# Substitutions in a nanobody modelled against a DUF2116 family Zn-ribbon protein

The starting design was a 119-residue nanobody (VHH), modelled across helices, strands and adjoining loops of a DUF2116 family Zn-ribbon domain-containing protein from Cytophagales. All structures and binding outcomes were predictions, and none was tested experimentally.

Target sequence: MDNYQQKHCQQCGKELTGRTDKRFCDSYCRNTFNNQNKSEGEKVIAETHIILRRNRKILRQLSPMGKATVRKEVLDTLGYDYRFFTGIYRSRQGKYYYVCYDFAFSPINDDRGVKKVIIVQRQSYFDQYIPALWGKS

Starting nanobody: EVQLVESGGGVVQPGRSLRLSCAASGFAISKYNMYWVRQAPGKGLEWIGDIFLSGFTIYNPSLKSLVTISRDDSTNTLYLQMNSLRAEDTAIYYCAKEPSIDDDDTELWGKGTLVTVSS

Predicted starting complex, target first:
């Protein structure tokens, strides 16, 4: 069965000229079409990475020497999103670190009760920690 | 001996500007994250802003257009410039040093300087 159809841009509908295998009139239409066909899962992944990359940039900016203590208010003002991290680590002393790619932070309170974070670089031993998610005694 | 000493406070009329100084001794301010806080009568501590060892500054959004933090490494002095002062800016103003990357370092605060904005 033969189907004969005039070639049109798959994004904008304009009639195509040139190569018989051409599907889009330009790179703009191709990129727009590809973006519209992203799965819902791929959109969630992309949005999550934007947040995580912003968080990582904040931690790097605040710790140019690899470690820093900063007020929580500073992170809040910069728009840090505490809902998102790439991993956690719990030290032998019970101190939690919230990993964001190649950085991590640990929440603390100073002697005056001021909320702060200690920012550190991620360590390779962080990756060996396995959380006890099912709470076995 | 490590200390911070604030100065430049006093009585000032509304609408005027004031610059506070924070002289550091016993350490180089260029190696530490430094910040300003204030406490109005009967109120809790209010964060004003930070200057990082890199020179990056960040301010409390409610004060952002009214304050500027700077430092002079050659005189080892931190500054707080305040503009368009209002009665609610009456407070004791403190400068502070965050701990260094060394585990045994501690936070340090000055004794404060009083600013009174009389309307």
């Amino acid at each position: 069965m033969d189907n004969y159809q005039q070639k049109h841009c798959q994004q904008c509908g304009k009639e195509l000229t040139g190569r018989t295998d051409k599907r889009f009139c330009d790179s703009y239409c191709r990129n727009t079409f590809n973006n519209q066909n992203k799965s819902e899962g791929e959109k969630v992944i992309a949005e999550t990475h934007i947040i995580l990359r912003r968080n990582r940039k904040i931690l790097r900016q605040l710790s140019p020497m690899g470690k820093a203590t900063v007020r929580k208010e500073v992170l809040d003002t910069l728009g840090y999103d505490y809902r998102f991290f790439t991993g956690i680590y719990r030290s032998r002393q019970g101190k939690y670190y919230y990993v964001c790619y190649d950085f991590a932070f640990s929440p603390i309170n100073d002697d005056r009760g001021v909320k702060k974070v200690i920012i550190v670089q991620r360590q390779s031993y962080f990756d060996q920690y396995i959380p006890a998610l099912w709470g076995k005694s | 001996e490590v200390q911070l000493v604030e100065s430049g406070g006093g009585v000032v009329q509304p609408g005027r500007s004031l610059r506070l100084s924070c002289a550091a001794s016993g350490f180089a301010i260029s190696k530490y994250n430094m910040y300003w806080v204030r406490q109005a009568p009967g109120k809790g501590l209010e964060w004003i802003g930070d200057i990082f060892l890199s020179g990056f500054t960040i301010y409390n959004p409610s004060l952002k257009s009214l304050v500027t933090i700077s430092r002079d490494d050659s005189t080892n002095t931190l500054y707080l410039q305040m503009n368009s002062l209002r009665a609610e800016d009456t407070a004791i103003y403190y400068c502070a040093k965050e701990p260094s990357i060394d585990d045994d370092d501690t936070e340090l605060w000055g004794k404060g300087t009083l600013v009174t904005v009389s309307s």

Residues were numbered sequentially along each chain, without an antibody numbering scheme. Nanobody CDR2 residues Phe52, Phe56 and Ile58, with framework Trp47 and Pro61, covered a largely helical target patch that included Gln61, Leu62, Val74, Thr77 and Leu78. Nanobody Tyr35 lay against target Arg71. CDR3 met the target strands, where its Glu98 and Glu107 paired with target Lys116 and its Asp103 with target Lys67. Each mutant carried substitutions in the nanobody and was compared with the parent sequence, the best design up to that point.

Mutant 1. Aspartate 50 was changed to phenylalanine and phenylalanine 52 to valine. Asp50 had grazed target Arg71 and Val74, while Phe52 had rested on target Leu62, Val70 and Val74. The mutant ranked lower. No reliable pose emerged, possibly because valine left the hydrophobic patch underfilled or the new ring crowded its edge.

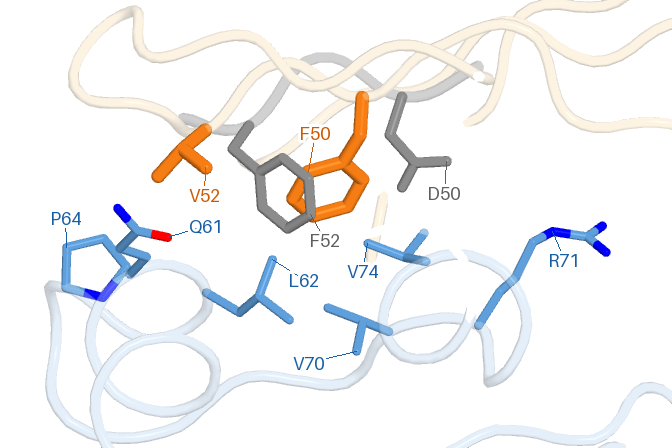
Phenylalanine 52 to valine and aspartate 50 to phenylalanine near target Leu62, Val70 and Val74, with old side chains gray, new ones orange and target residues blue. Throughout, dashed lines are the polar contacts of just the one model drawn; the description keeps to bonds found in a majority of the models.

Mutant 2. Phenylalanine 56 to tryptophan and proline 99 to glutamate altered residues that had contacted target Gln61 and Thr69, respectively. Predicted binding was reduced. The complex could not be modelled confidently; the larger ring or the extra charge in an already acidic CDR3 may have fitted poorly.

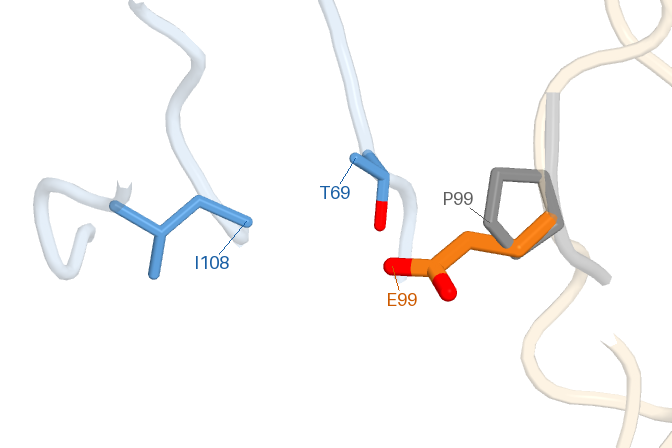
Proline 99 to glutamate near target Thr69, overlaid on the parent pose.

Mutant 3. Glutamate 98 to glutamine was combined with serine 100 to threonine. Glu98 had touched target Thr69 and formed a salt bridge with target Lys116, whereas Ser100 had no persistent partner. The calculation disfavored the pair and gave no dependable pose. Loss of charge was a plausible cause, since glutamine resembles glutamate in shape but cannot form a salt bridge.

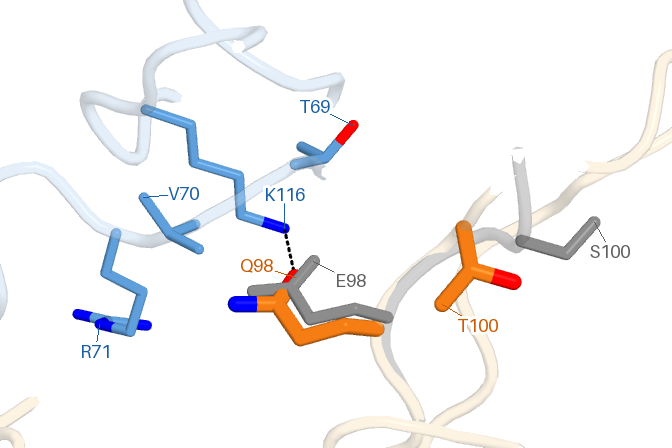
Glutamate 98 to glutamine and serine 100 to threonine near target Thr69 and Lys116.

Mutant 4. Phenylalanine 52, seated on target Leu62, Val70 and Val74, was changed to glutamine, and leucine 53, against target Met65, to aspartate. Computed binding went down, and the nanobody's placement became uncertain. Polar groups are costly to bury against nonpolar side chains, which probably contributed.

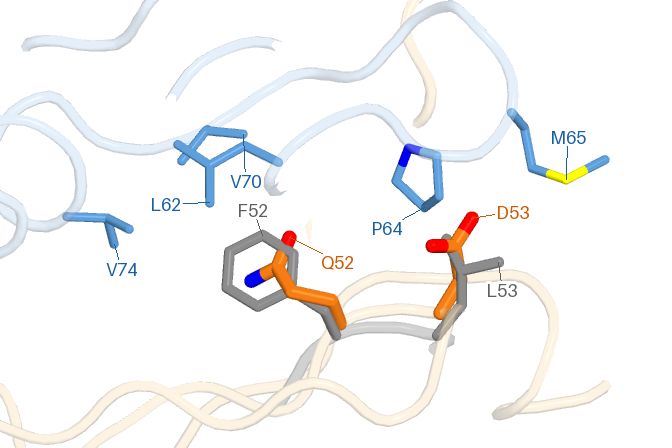
Phenylalanine 52 to glutamine and leucine 53 to aspartate near target Leu62, Met65 and Val74.

Mutant 5. Leucine 53 to methionine accompanied serine 54 to aspartate. Leu53 had leaned on target Met65, and Ser54 had brushed target Pro64. This mutant ranked below the parent sequence and lacked a reliable pose. Because methionine preserves hydrophobic character, the new negative charge was the likelier cause.

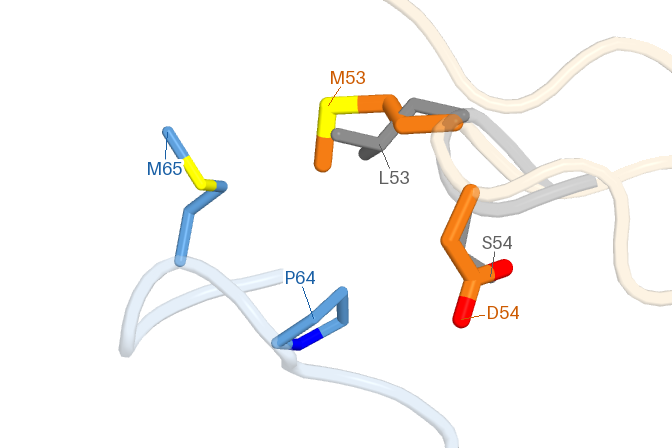
Serine 54 to aspartate and leucine 53 to methionine near target Pro64 and Met65, overlaid on the parent pose.

Mutant 6. Leucine 53, beside target Met65, was changed to phenylalanine, and aspartate 103, salt-bridged to target Lys67, to tryptophan. The substitutions were predicted to diminish binding. No convincing arrangement was found, leaving the lost charge pair and the added aromatic bulk as possible explanations.

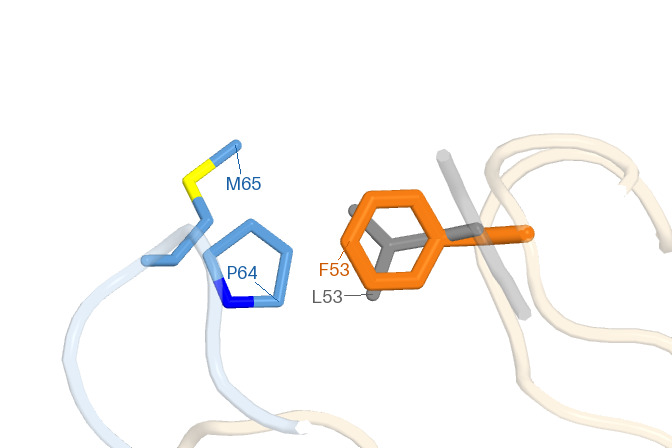
Leucine 53 to phenylalanine near target Pro64 and Met65.

Mutant 7. Serine 54 to lysine was paired with isoleucine 101 to glycine. Ser54 had lightly touched target Pro64, and Ile101 had lain against target Lys67. Predicted binding was greatly improved, and this mutant became the parent sequence. The Gly101 backbone formed a hydrogen bond to target Lys67, Lys54 remained peripheral, and nanobody Trp47 lost its contact with target Thr77. Glycine may have let CDR3 settle closer to the target strand, although neither substitution was tested alone.

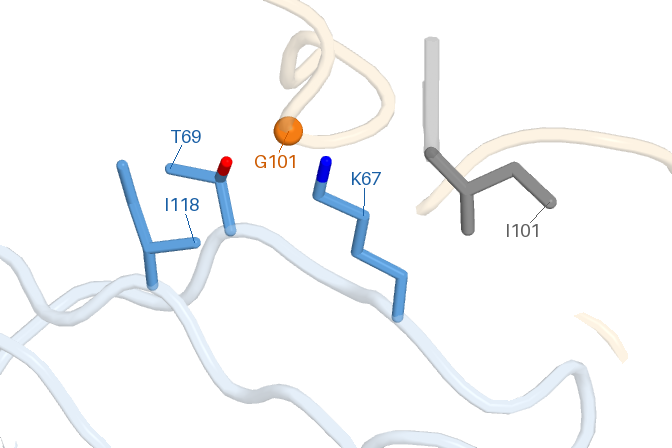
Isoleucine 101 to glycine near target Lys67 and Thr69, with the earlier nanobody overlaid on the mutant's pose.

Mutant 8. Leucine 53, now against target Pro64 and Met65, was changed to lysine, and glycine 101, hydrogen-bonded to target Lys67, to glutamine. Computed binding fell sharply, with no trustworthy pose. A charge at the nonpolar loop contact, or a side chain restored at position 101, could have disturbed the fit.

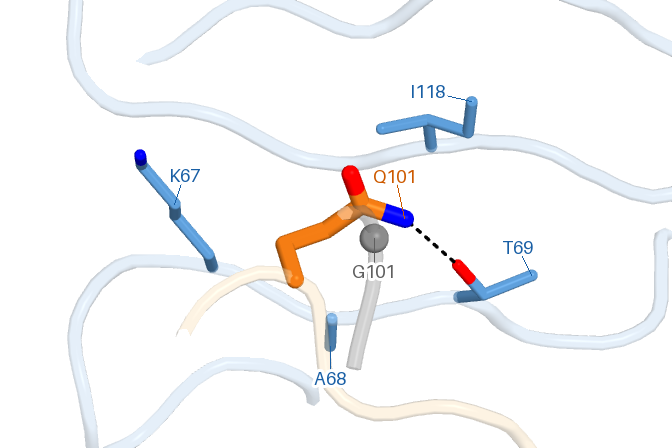
Glycine 101 to glutamine near target Lys67, Ala68 and Thr69.

Mutant 9. CDR1 received asparagine 33 to phenylalanine and tyrosine 35 to serine. Asn33 had skimmed target Leu62 and Ala68 through Val70, while Tyr35 had pressed against target Arg71. The mutant ranked far lower. Its binding mode was unresolved; phenylalanine may have crowded the target strand, and serine was probably too short to replace the tyrosine ring.

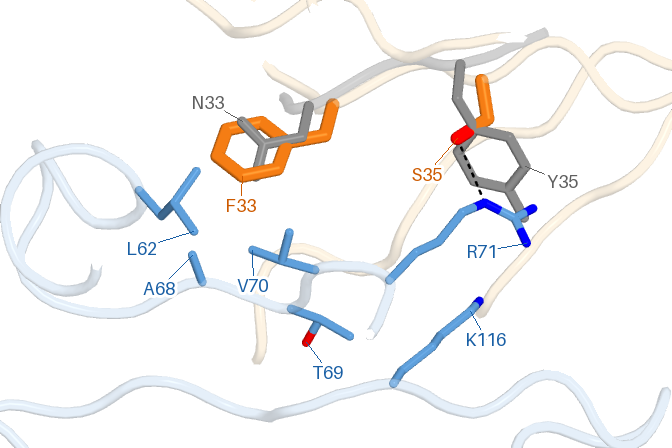
Asparagine 33 to phenylalanine and tyrosine 35 to serine near target Thr69, Val70 and Arg71.

Mutant 10. Tyrosine 35, against target Arg71, was changed to leucine, and aspartate 102, salt-bridged to target Lys67 in this parent, to arginine. Predicted binding was reduced. Leu35 scarcely reached target Arg71, Arg102 had no stable partner, and nanobody Asp50 lost its packing against target Val74. Both the missing ring and the charge reversal near a lysine probably carried a cost.

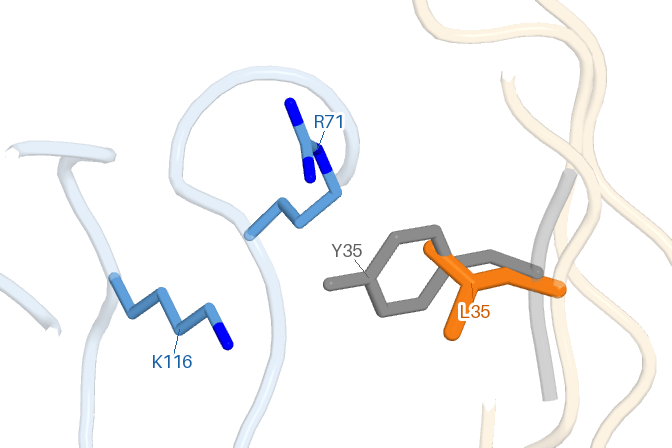
Tyrosine 35 to leucine near target Arg71 and Lys116.

Mutant 11. Glutamate 98 to histidine and glutamate 107 to tyrosine replaced both salt-bridge partners of target Lys116. Glu107 had also lain near the like-charged target Asp110. The calculation strongly disfavored this mutant and could not place it reliably. Losing the attraction to the lysine apparently outweighed any relief of repulsion.

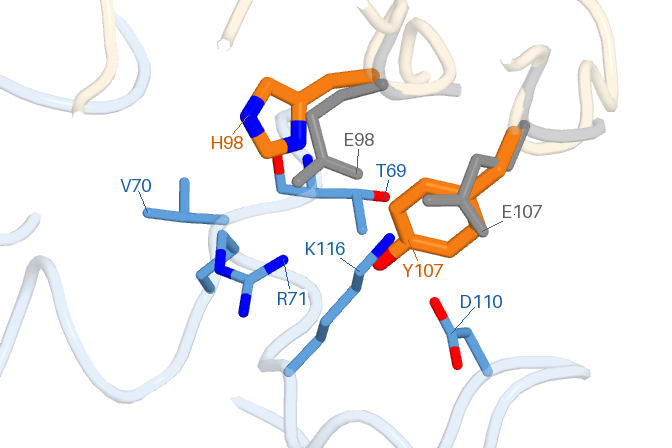
Glutamate 98 to histidine and glutamate 107 to tyrosine near target Asp110 and Lys116, overlaid on the parent pose.

Mutant 12. Tyrosine 35 to arginine was combined with isoleucine 58 to leucine. Tyr35 had contacted target Arg71, and Ile58 had covered target Val74, Thr77 and Leu78. Computed binding dropped steeply, and no pose was well supported. Arg35 may have repelled target Arg71, although leucine's different branching could also have suited the helix poorly.

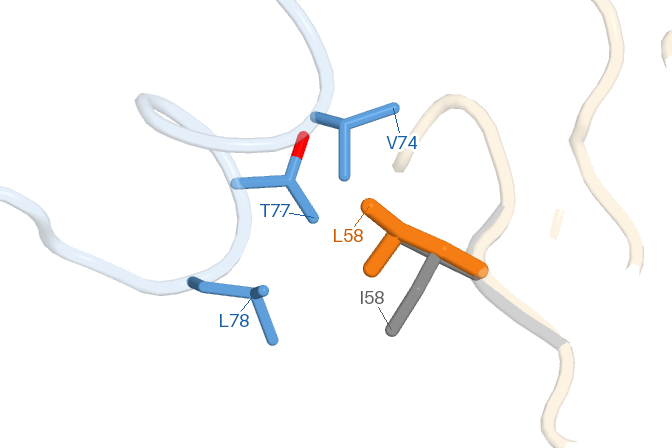
Isoleucine 58 to leucine near target Val74, Thr77 and Leu78, overlaid on the parent pose.

Mutant 13. Leucine 53, on target Pro64 and Met65, was changed to methionine, and proline 99, which met target Thr69 through packing and a backbone hydrogen bond, to histidine. Predicted binding was essentially unchanged, and the parent sequence was retained. Both new residues kept those contacts, which probably explained the tolerance. Nanobody Glu107 gained a salt bridge to target Arg112, while nanobody Tyr35 and Asp50 lost packing against target Arg71 and Val74, respectively.

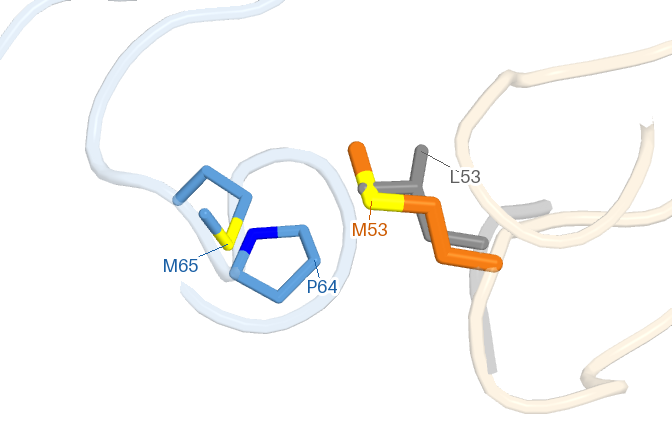
Leucine 53 to methionine near target Pro64 and Met65.

Mutant 14. Glutamate 98 was changed to phenylalanine and glutamate 107 to glutamine; both had paired with target Lys116. The mutant ranked far below the parent sequence, without a credible pose. As with mutants 3 and 11, the result suggested a preference for negative charge beside this lysine.

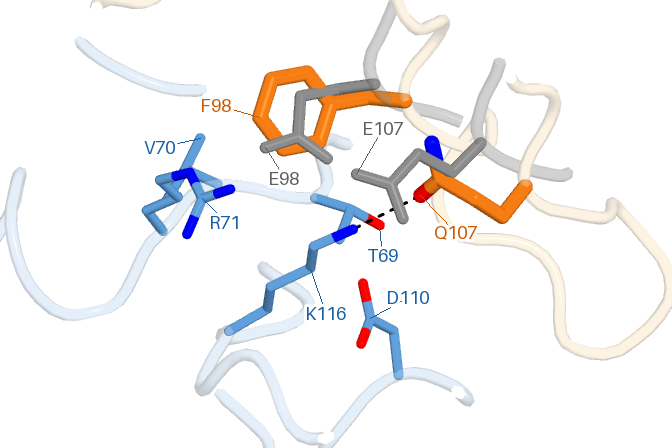
Glutamate 98 to phenylalanine and glutamate 107 to glutamine near target Thr69, Asp110 and Lys116.

Mutant 15. Isoleucine 58 to valine accompanied serine 100 to glutamine. Ile58 had rested on target Val74, Thr77 and Leu78, and Ser100 had grazed target Lys67 through Thr69. Computed binding went up, and the mutant became the parent sequence. Val58 kept the helix contacts, Gln100 stayed marginal, and nanobody Phe56 gained packing against target Leu78. The smaller valine may have made room for that ring, but its effect was not isolated.

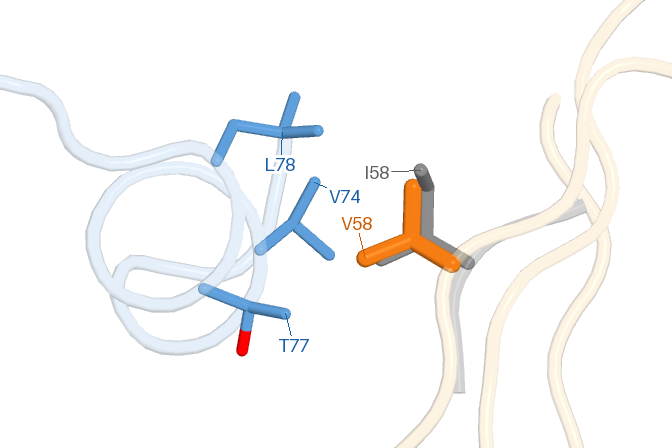
Isoleucine 58 to valine near target Val74, Thr77 and Leu78.

Mutant 16. Tyrosine 59, which had brushed target Thr77, was changed to histidine, and glutamine 100, at the edge of target Lys67 and Ala68, to alanine. The mutant ranked about level with the parent sequence, which was kept. His59 and Ala100 only grazed target Thr77 and Lys67, respectively, suggesting that neither side chain mattered much.

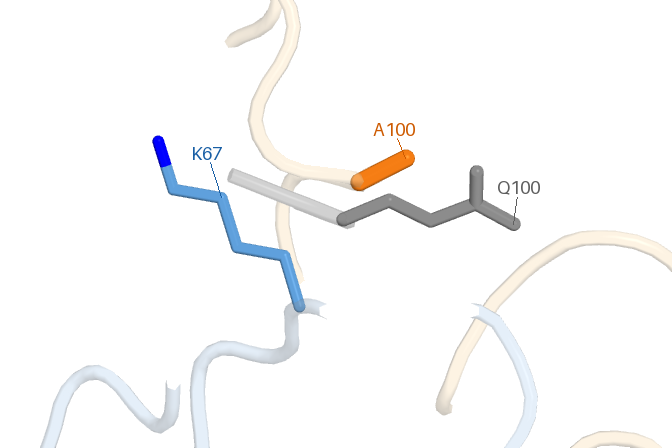
Glutamine 100 to alanine near target Lys67.

Mutant 17. Phenylalanine 52, on target Leu62, Val70 and Val74, was changed to alanine, and phenylalanine 56, on target Gln61 and Leu78, to valine. Predicted binding was greatly reduced. Ala52 hardly reached target Leu62, and Val56 made no lasting contact. New packing of nanobody Lys54 against target Pro64 apparently could not compensate for the missing rings.

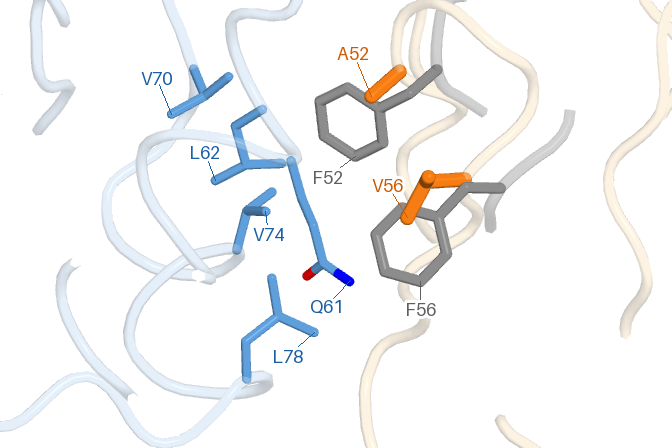
Phenylalanine 52 to alanine and phenylalanine 56 to valine near target Gln61, Leu62, Val74 and Leu78.

Mutant 15 was the best design overall and ranked far above the start, with moderate confidence in its predicted interface. It carried serine 54 to lysine, isoleucine 58 to valine, serine 100 to glutamine and isoleucine 101 to glycine.

Final nanobody: EVQLVESGGGVVQPGRSLRLSCAASGFAISKYNMYWVRQAPGKGLEWIGDIFLKGFTVYNPSLKSLVTISRDDSTNTLYLQMNSLRAEDTAIYYCAKEPQGDDDDTELWGKGTLVTVSS

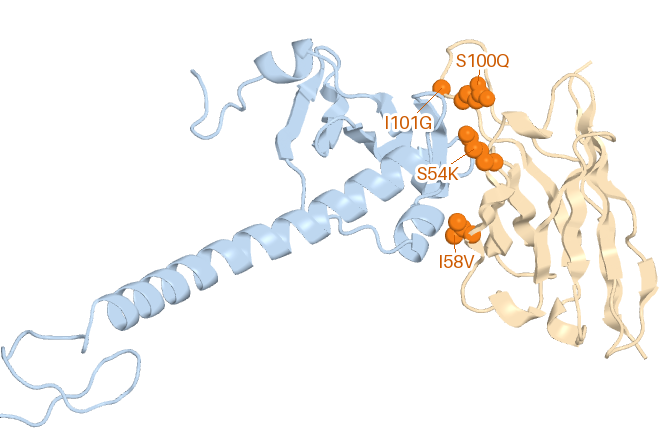
The final complex, with the target pale blue, the nanobody pale orange and side chains differing from the start as orange spheres.

The predictions favored a binder that covered the target's hydrophobic patch of Leu62, Val70, Val74 and Leu78 with aromatic rings at positions 52 and 56 and a compact valine at 58, supported by framework Trp47. They also favored a flexible nonpolar residue at binder position 53 beside target Pro64, tyrosine at 35 against target Arg71, and glutamates at 98 and 107 beside target Lys116. Binder Gly101 and Lys54 were favored as a pair, although the glycine's hydrogen bond was not among the final model's contacts. Binder positions 59, 99 and 100 tolerated some variation. Because substitutions came in pairs, individual roles remained inferences, but the calculation disfavored mutants that shrank the aromatic contacts, put a charge at position 53, or removed acidic partners of the target's lysines.